Mutating a nanobody against the glycine cleavage system H protein

The H protein is the small lipoyl-bearing carrier of the glycine cleavage system. The site in this run was a stretch of its strands and loops beside a short helix, where glutamates surround an exposed phenylalanine and several valines. The structures were all predicted, and every statement about binding rests on scoring those models rather than on measurement.

Target sequence: MTSVRYTKDHEYVRVEGDVAVVGISDYAQQQLGDVVFVELPEIGKVVTKGGEAAVVESVKAASEVYAPLSGEVVEVNSELEGAPGLVNEAPEGKGWFMKLKLSNPAELDELLNEHAYKDFLDTLA

Starting nanobody: QVQLVESGGGSVQAGGSLRLSCAASGVISSIYLMGWFRQAPGKQREFVAAIKISNGRTYYADSVKGRFTITRDNAKNTMYLQMDSLKPEDTAVYYCNASGRDSYGRLQRYWGQGTQVTVSS

Numbering runs sequentially along each chain, without an antibody scheme. At the start, the binder's Y32 and L33 in CDR1 and K52 and Y59 in CDR2 gathered around target F37. CDR3 offered R101 and R109 to target glutamates and laid L107 beside target V55. This design was the first lead.

The first trial, L33I/R57Y, was predicted to bind worse. Binder I33 still touched target F37 but no longer E57, and in CDR2, Y57 lay against target E81 without the arginine's salt bridge. Binder K52 also lost its bridge to target E39. The weaker charge pairing may have been the cost, though neither mutation was tested alone.

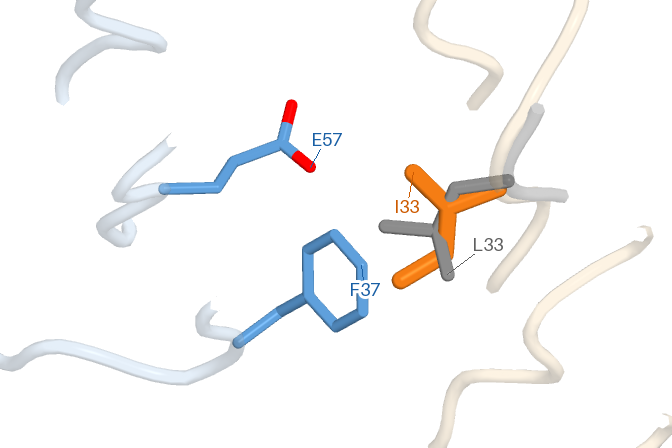
L33I near target F37 and E57, with the old side chain gray, the new one orange and target residues blue. Here and below, any dashes link polar atoms that lie close in one sampled model; the text counts only contacts that most of the models share.

With R101Q in trial 2, predicted affinity fell. The arginine had paired with target E52 and E64, whereas the neutral glutamine rested on target F37 in a shifted pose, and binder L33 lost its contacts. Those salt bridges probably helped hold the nanobody in register.

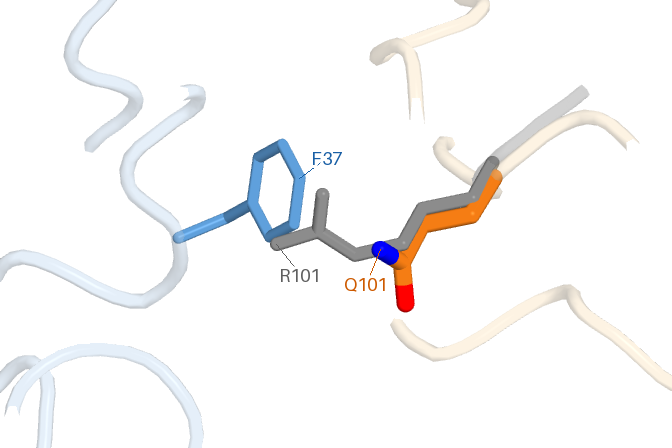
R101Q near target F37, with the old binder laid onto the new pose.

Trial 3, L33K, was predicted to strengthen binding. The leucine had sat against both target F37 and the acidic E57. Lysine kept the ring contact and added a salt bridge to E57, plausibly because a hydrocarbon stem with a charged tip suits both neighbours. This became the current lead.

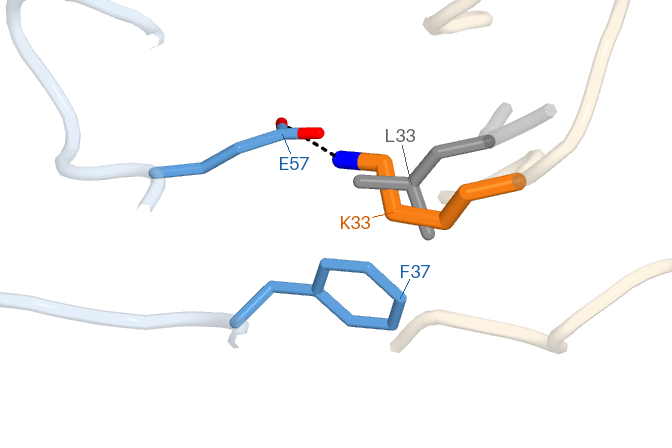
L33K with target F37 and E57.

Y32L, in trial 4, was far inferior by the score. The tyrosine had lain against target F37 and E57 and hydrogen-bonded to the latter. The shorter, nonpolar leucine made no consistent contact, and binder R57 also came away from target E81.

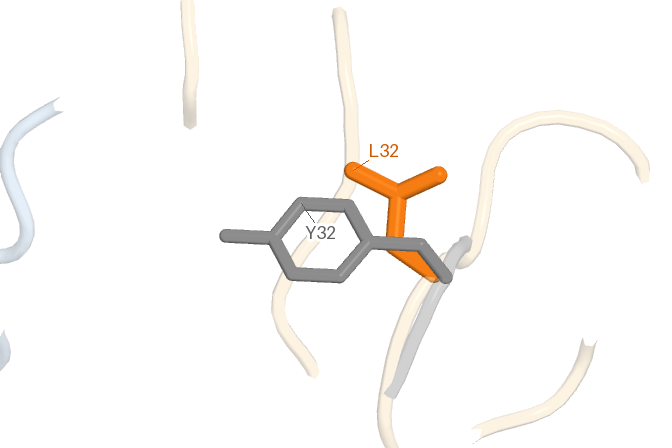
Y32L, with the old binder laid onto the new pose and no target residue close enough to draw.

Trial 5 tried Y32R, which was predicted to bind worse. The arginine left target F37 and E57 for a salt bridge with E39 and contact with V55. Meanwhile the bridges from binder K52 to target E39 and binder R109 to target E57 disappeared, so the added charge seems to have displaced existing pairs.

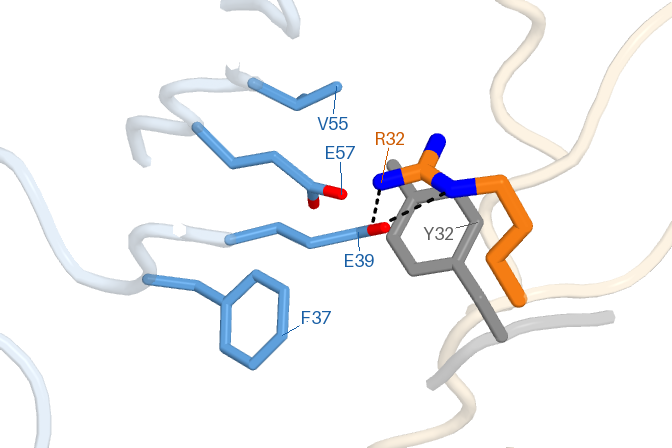
Y32R among target F37, E39, V55 and E57.

Predicted affinity fell sharply with K33L/L107A in trial 6. The pair removed the lysine's bridge to target E57 and trimmed a leucine that had covered target V55, A62, S63 and E64. No reliable pose emerged, so there were no new contacts to apportion the loss.

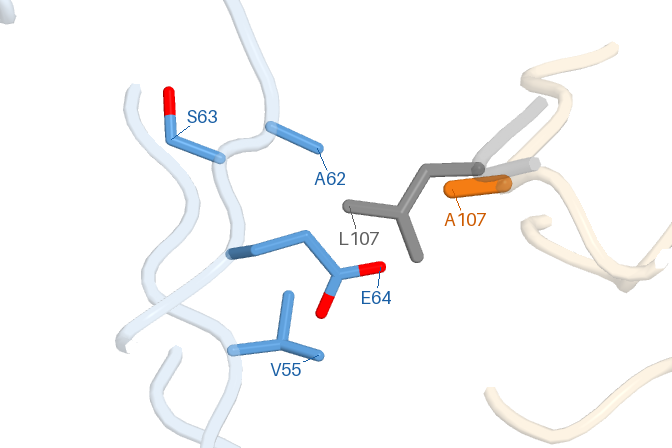
L107A near target V55, A62, S63 and E64, with the variant laid onto the earlier design's pose.

In trial 7, Y32I was predicted to weaken binding. Isoleucine only grazed target E39 and V55, giving up the tyrosine's hold on F37 and E57. Taken with the leucine and arginine variants, this suggested that the position needed an aromatic ring and a hydroxyl together.

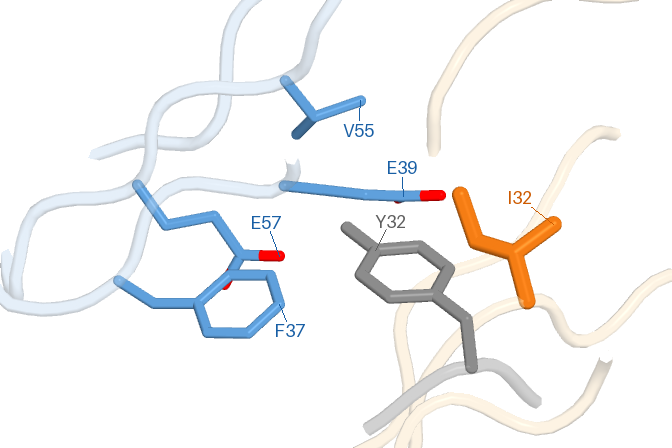
Y32I among target F37, E39, V55 and E57.

Trial 8, K33N/L107R, was predicted to bind much worse. Asparagine lacks the charge and reach that lysine had used at target E57, and arginine put a long, charged chain where leucine had met target V55. The complex could not be modelled with confidence, leaving either mutation a possible cause.

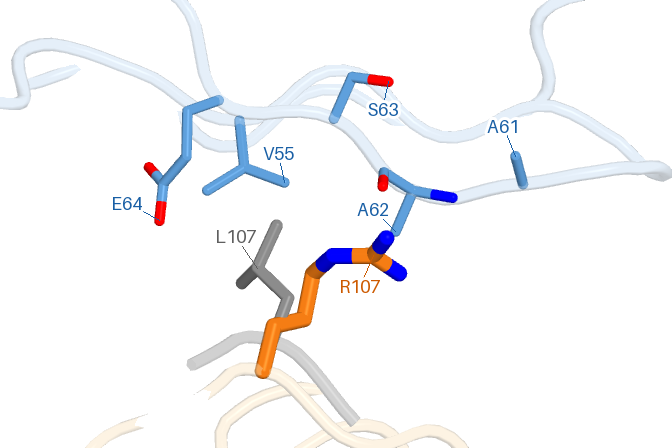
L107R near target V55, A61, A62, S63 and E64, with the variant laid onto the earlier design's pose.

R101K/L107F came next, in trial 9, and was inferior by the score. Binder K101 kept the bridge to target E64 but not to E52, while F107 covered the same residues as the leucine. Some contacts appeared elsewhere, but others went, including binder Y32 against target F37. The two mutations' effects could not be separated.

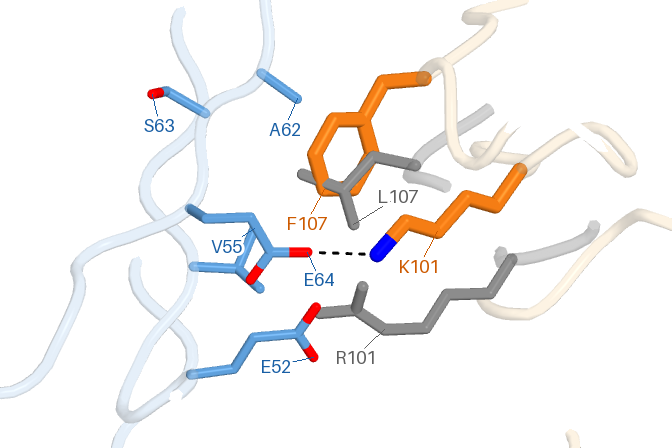
R101K/L107F with target E52, V55, A62, S63 and E64.

For R109F, trial 10, predicted affinity fell. The arginine had formed a salt bridge with target E57 and hydrogen bonds to the backbone of S58 and V59. Phenylalanine lay against target E57, K60, A61 and A62, but packing apparently could not replace those polar bonds.

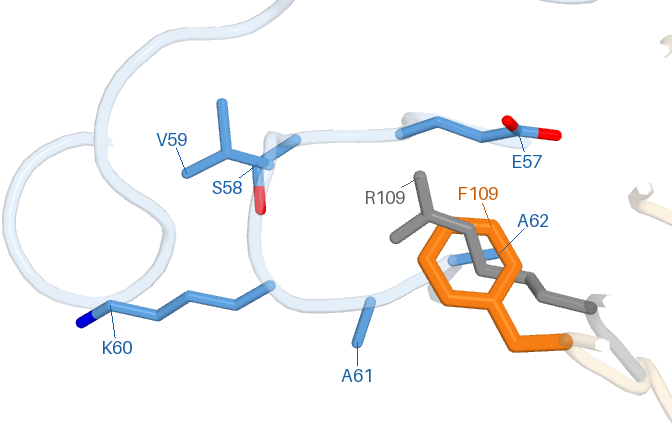
R109F beside target E57 through A62.

Trial 11, R57I/L107A, was predicted to bind better. Binder I57 touched target E81 without a salt bridge, but binder K52 now supplied one, and binder Y59 reached target G82 and P84. A107 kept contact with target V55 and gained a backbone hydrogen bond to E64, perhaps because a small side chain let CDR3 settle closer. Neither mutation can take sole credit, particularly as L107A had also been part of trial 6. Both joined K33 in the current lead.

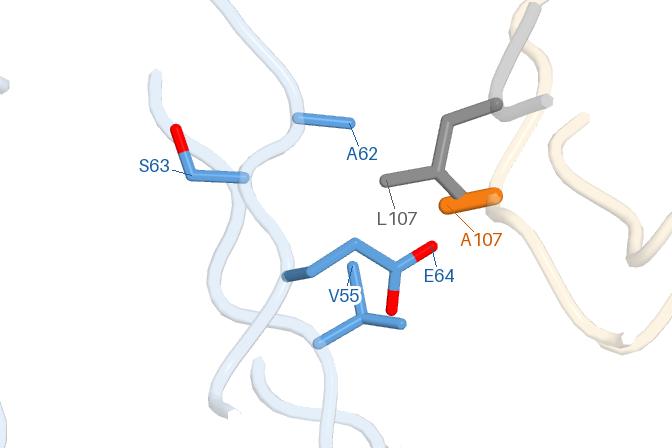
L107A with target V55, A62, S63 and E64.

K33L/R106K, in trial 12, was predicted to weaken binding greatly, and gave no dependable pose. Binder R106 had only brushed target E64, whereas K33 had been bridged to target E57. That made K33L the likelier cause, though the starting design had docked with leucine there.

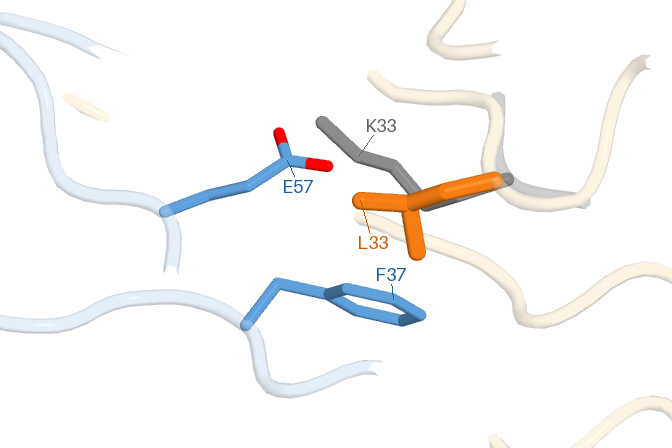
K33L near target F37 and E57, with the variant laid onto the earlier design's pose.

With K52R in trial 13, predicted affinity rose. Like the lysine, the arginine touched target F37 and E81 and paired with E39. It gave up the bridge to E81 but hydrogen-bonded to the backbone of target V38, while binder Y59 moved toward target V36. The broad guanidinium group probably helped by engaging a carboxylate and the backbone at once. R52 was carried into the current lead.

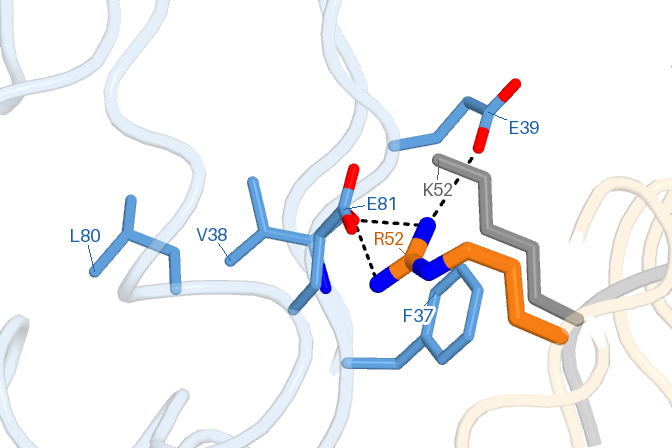
K52R among target F37, V38, E39, L80 and E81.

Trial 14, R109K, was far inferior by the score. Lysine kept the backbone bond to target S58 and the contacts with A61 and A62, but lost the salt bridge to E57. Binder N55 also lost its hydrogen bond to target E81. Positive charge alone was apparently not enough, and both replacements at 109 had broken the same bridge.

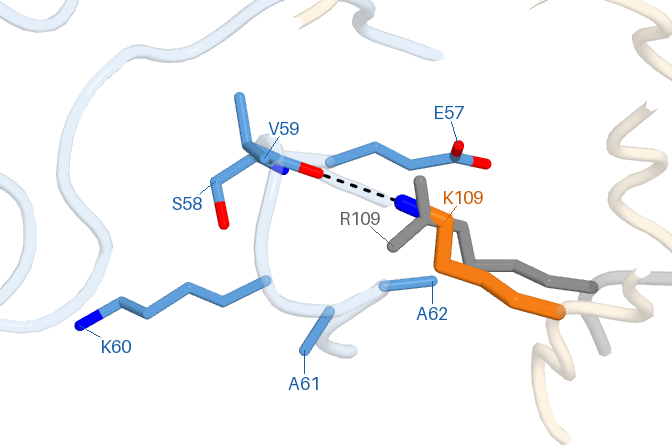
R109K beside target E57 through A62.

A107K, in trial 15, was predicted to bind far worse. The alanine had fitted against target V55 with its backbone bonded to E64, and the lysine variant had no trustworthy pose. As with the earlier arginine, a long cation may have been hard to accommodate here, despite the nearby glutamate.

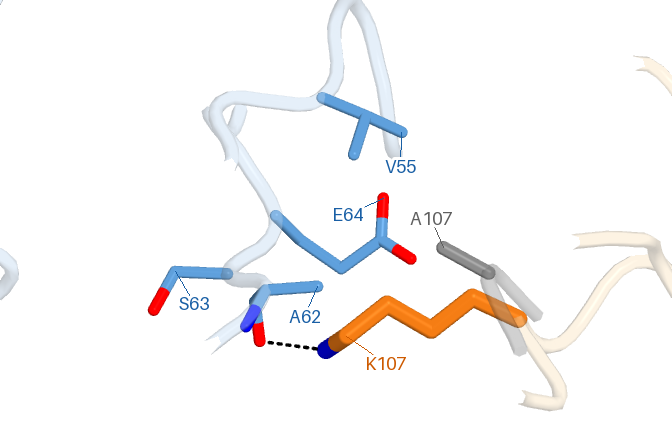
A107K near target V55, A62, S63 and E64, with the variant laid onto the earlier design's pose.

Trial 16 took R101K alone, and predicted affinity fell. The arginine's bridge to target E64 vanished, and the lysine lay near the like charge of target K45. Lysine had kept that bridge in trial 9, so it seemed a less dependable partner rather than an impossible one.

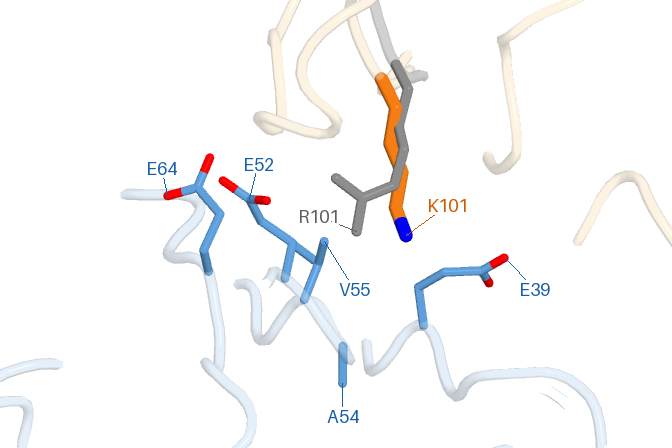
R101K with target E39, E52, A54, V55 and E64.

In trial 17, G105T was predicted to weaken binding substantially. Glycine and threonine alike only skimmed target E52 and E64, so the contacts did not explain the loss. CDR3 may have needed a backbone conformation that glycine adopts more easily.

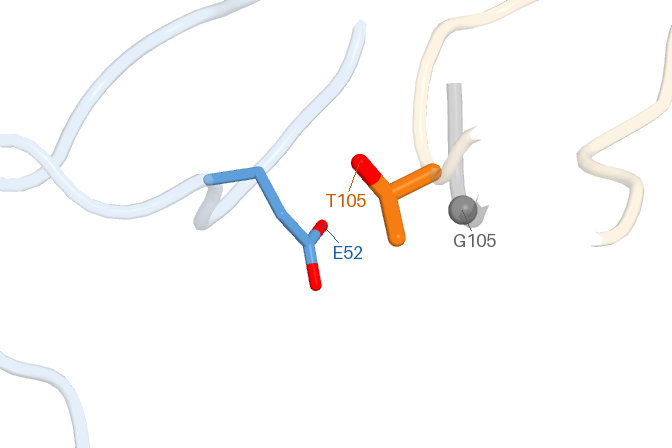
G105T near target E52.

The best design overall was that of trial 13, carrying L33K/K52R/R57I/L107A. It had a confidently modelled interface and was predicted to bind far better than the starting nanobody.

Final nanobody: QVQLVESGGGSVQAGGSLRLSCAASGVISSIYKMGWFRQAPGKQREFVAAIRISNGITYYADSVKGRFTITRDNAKNTMYLQMDSLKPEDTAVYYCNASGRDSYGRAQRYWGQGTQVTVSS

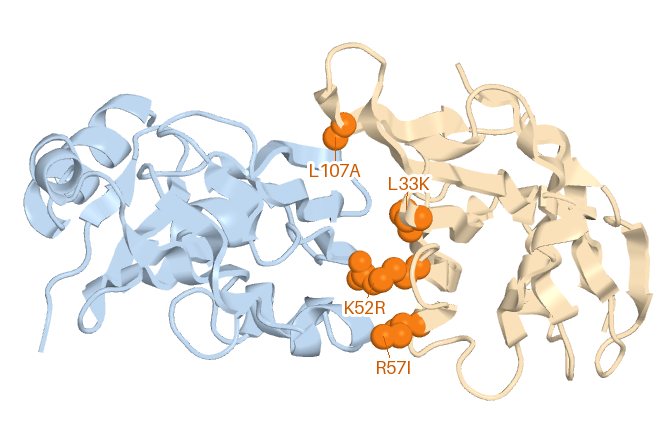
The final complex, with the target pale blue, the binder pale orange and side chains that differ from the start as orange spheres.

For this target, the predictions favored a binder that surrounds target F37 and pairs precisely with the glutamates around it. Target E57 was the polar centre, engaged by binder Y32, K33, S99 and R109. The models preferred tyrosine at binder position 32, lysine at 33, and arginine at 52, 101 and 109, facing target E39, E64 and E57 respectively. Isoleucine at 57 and alanine at 107 were favored as a pair, while binder F37, F47 and Y59 covered target V59, V36 and P84. The predictions argued against removing the charge at 33, replacing Y32 or G105, exchanging R101 or R109 even for lysine, and putting a long cation at 107. Acidic as the site was, positive charge was favored only where the side chain's shape also fitted.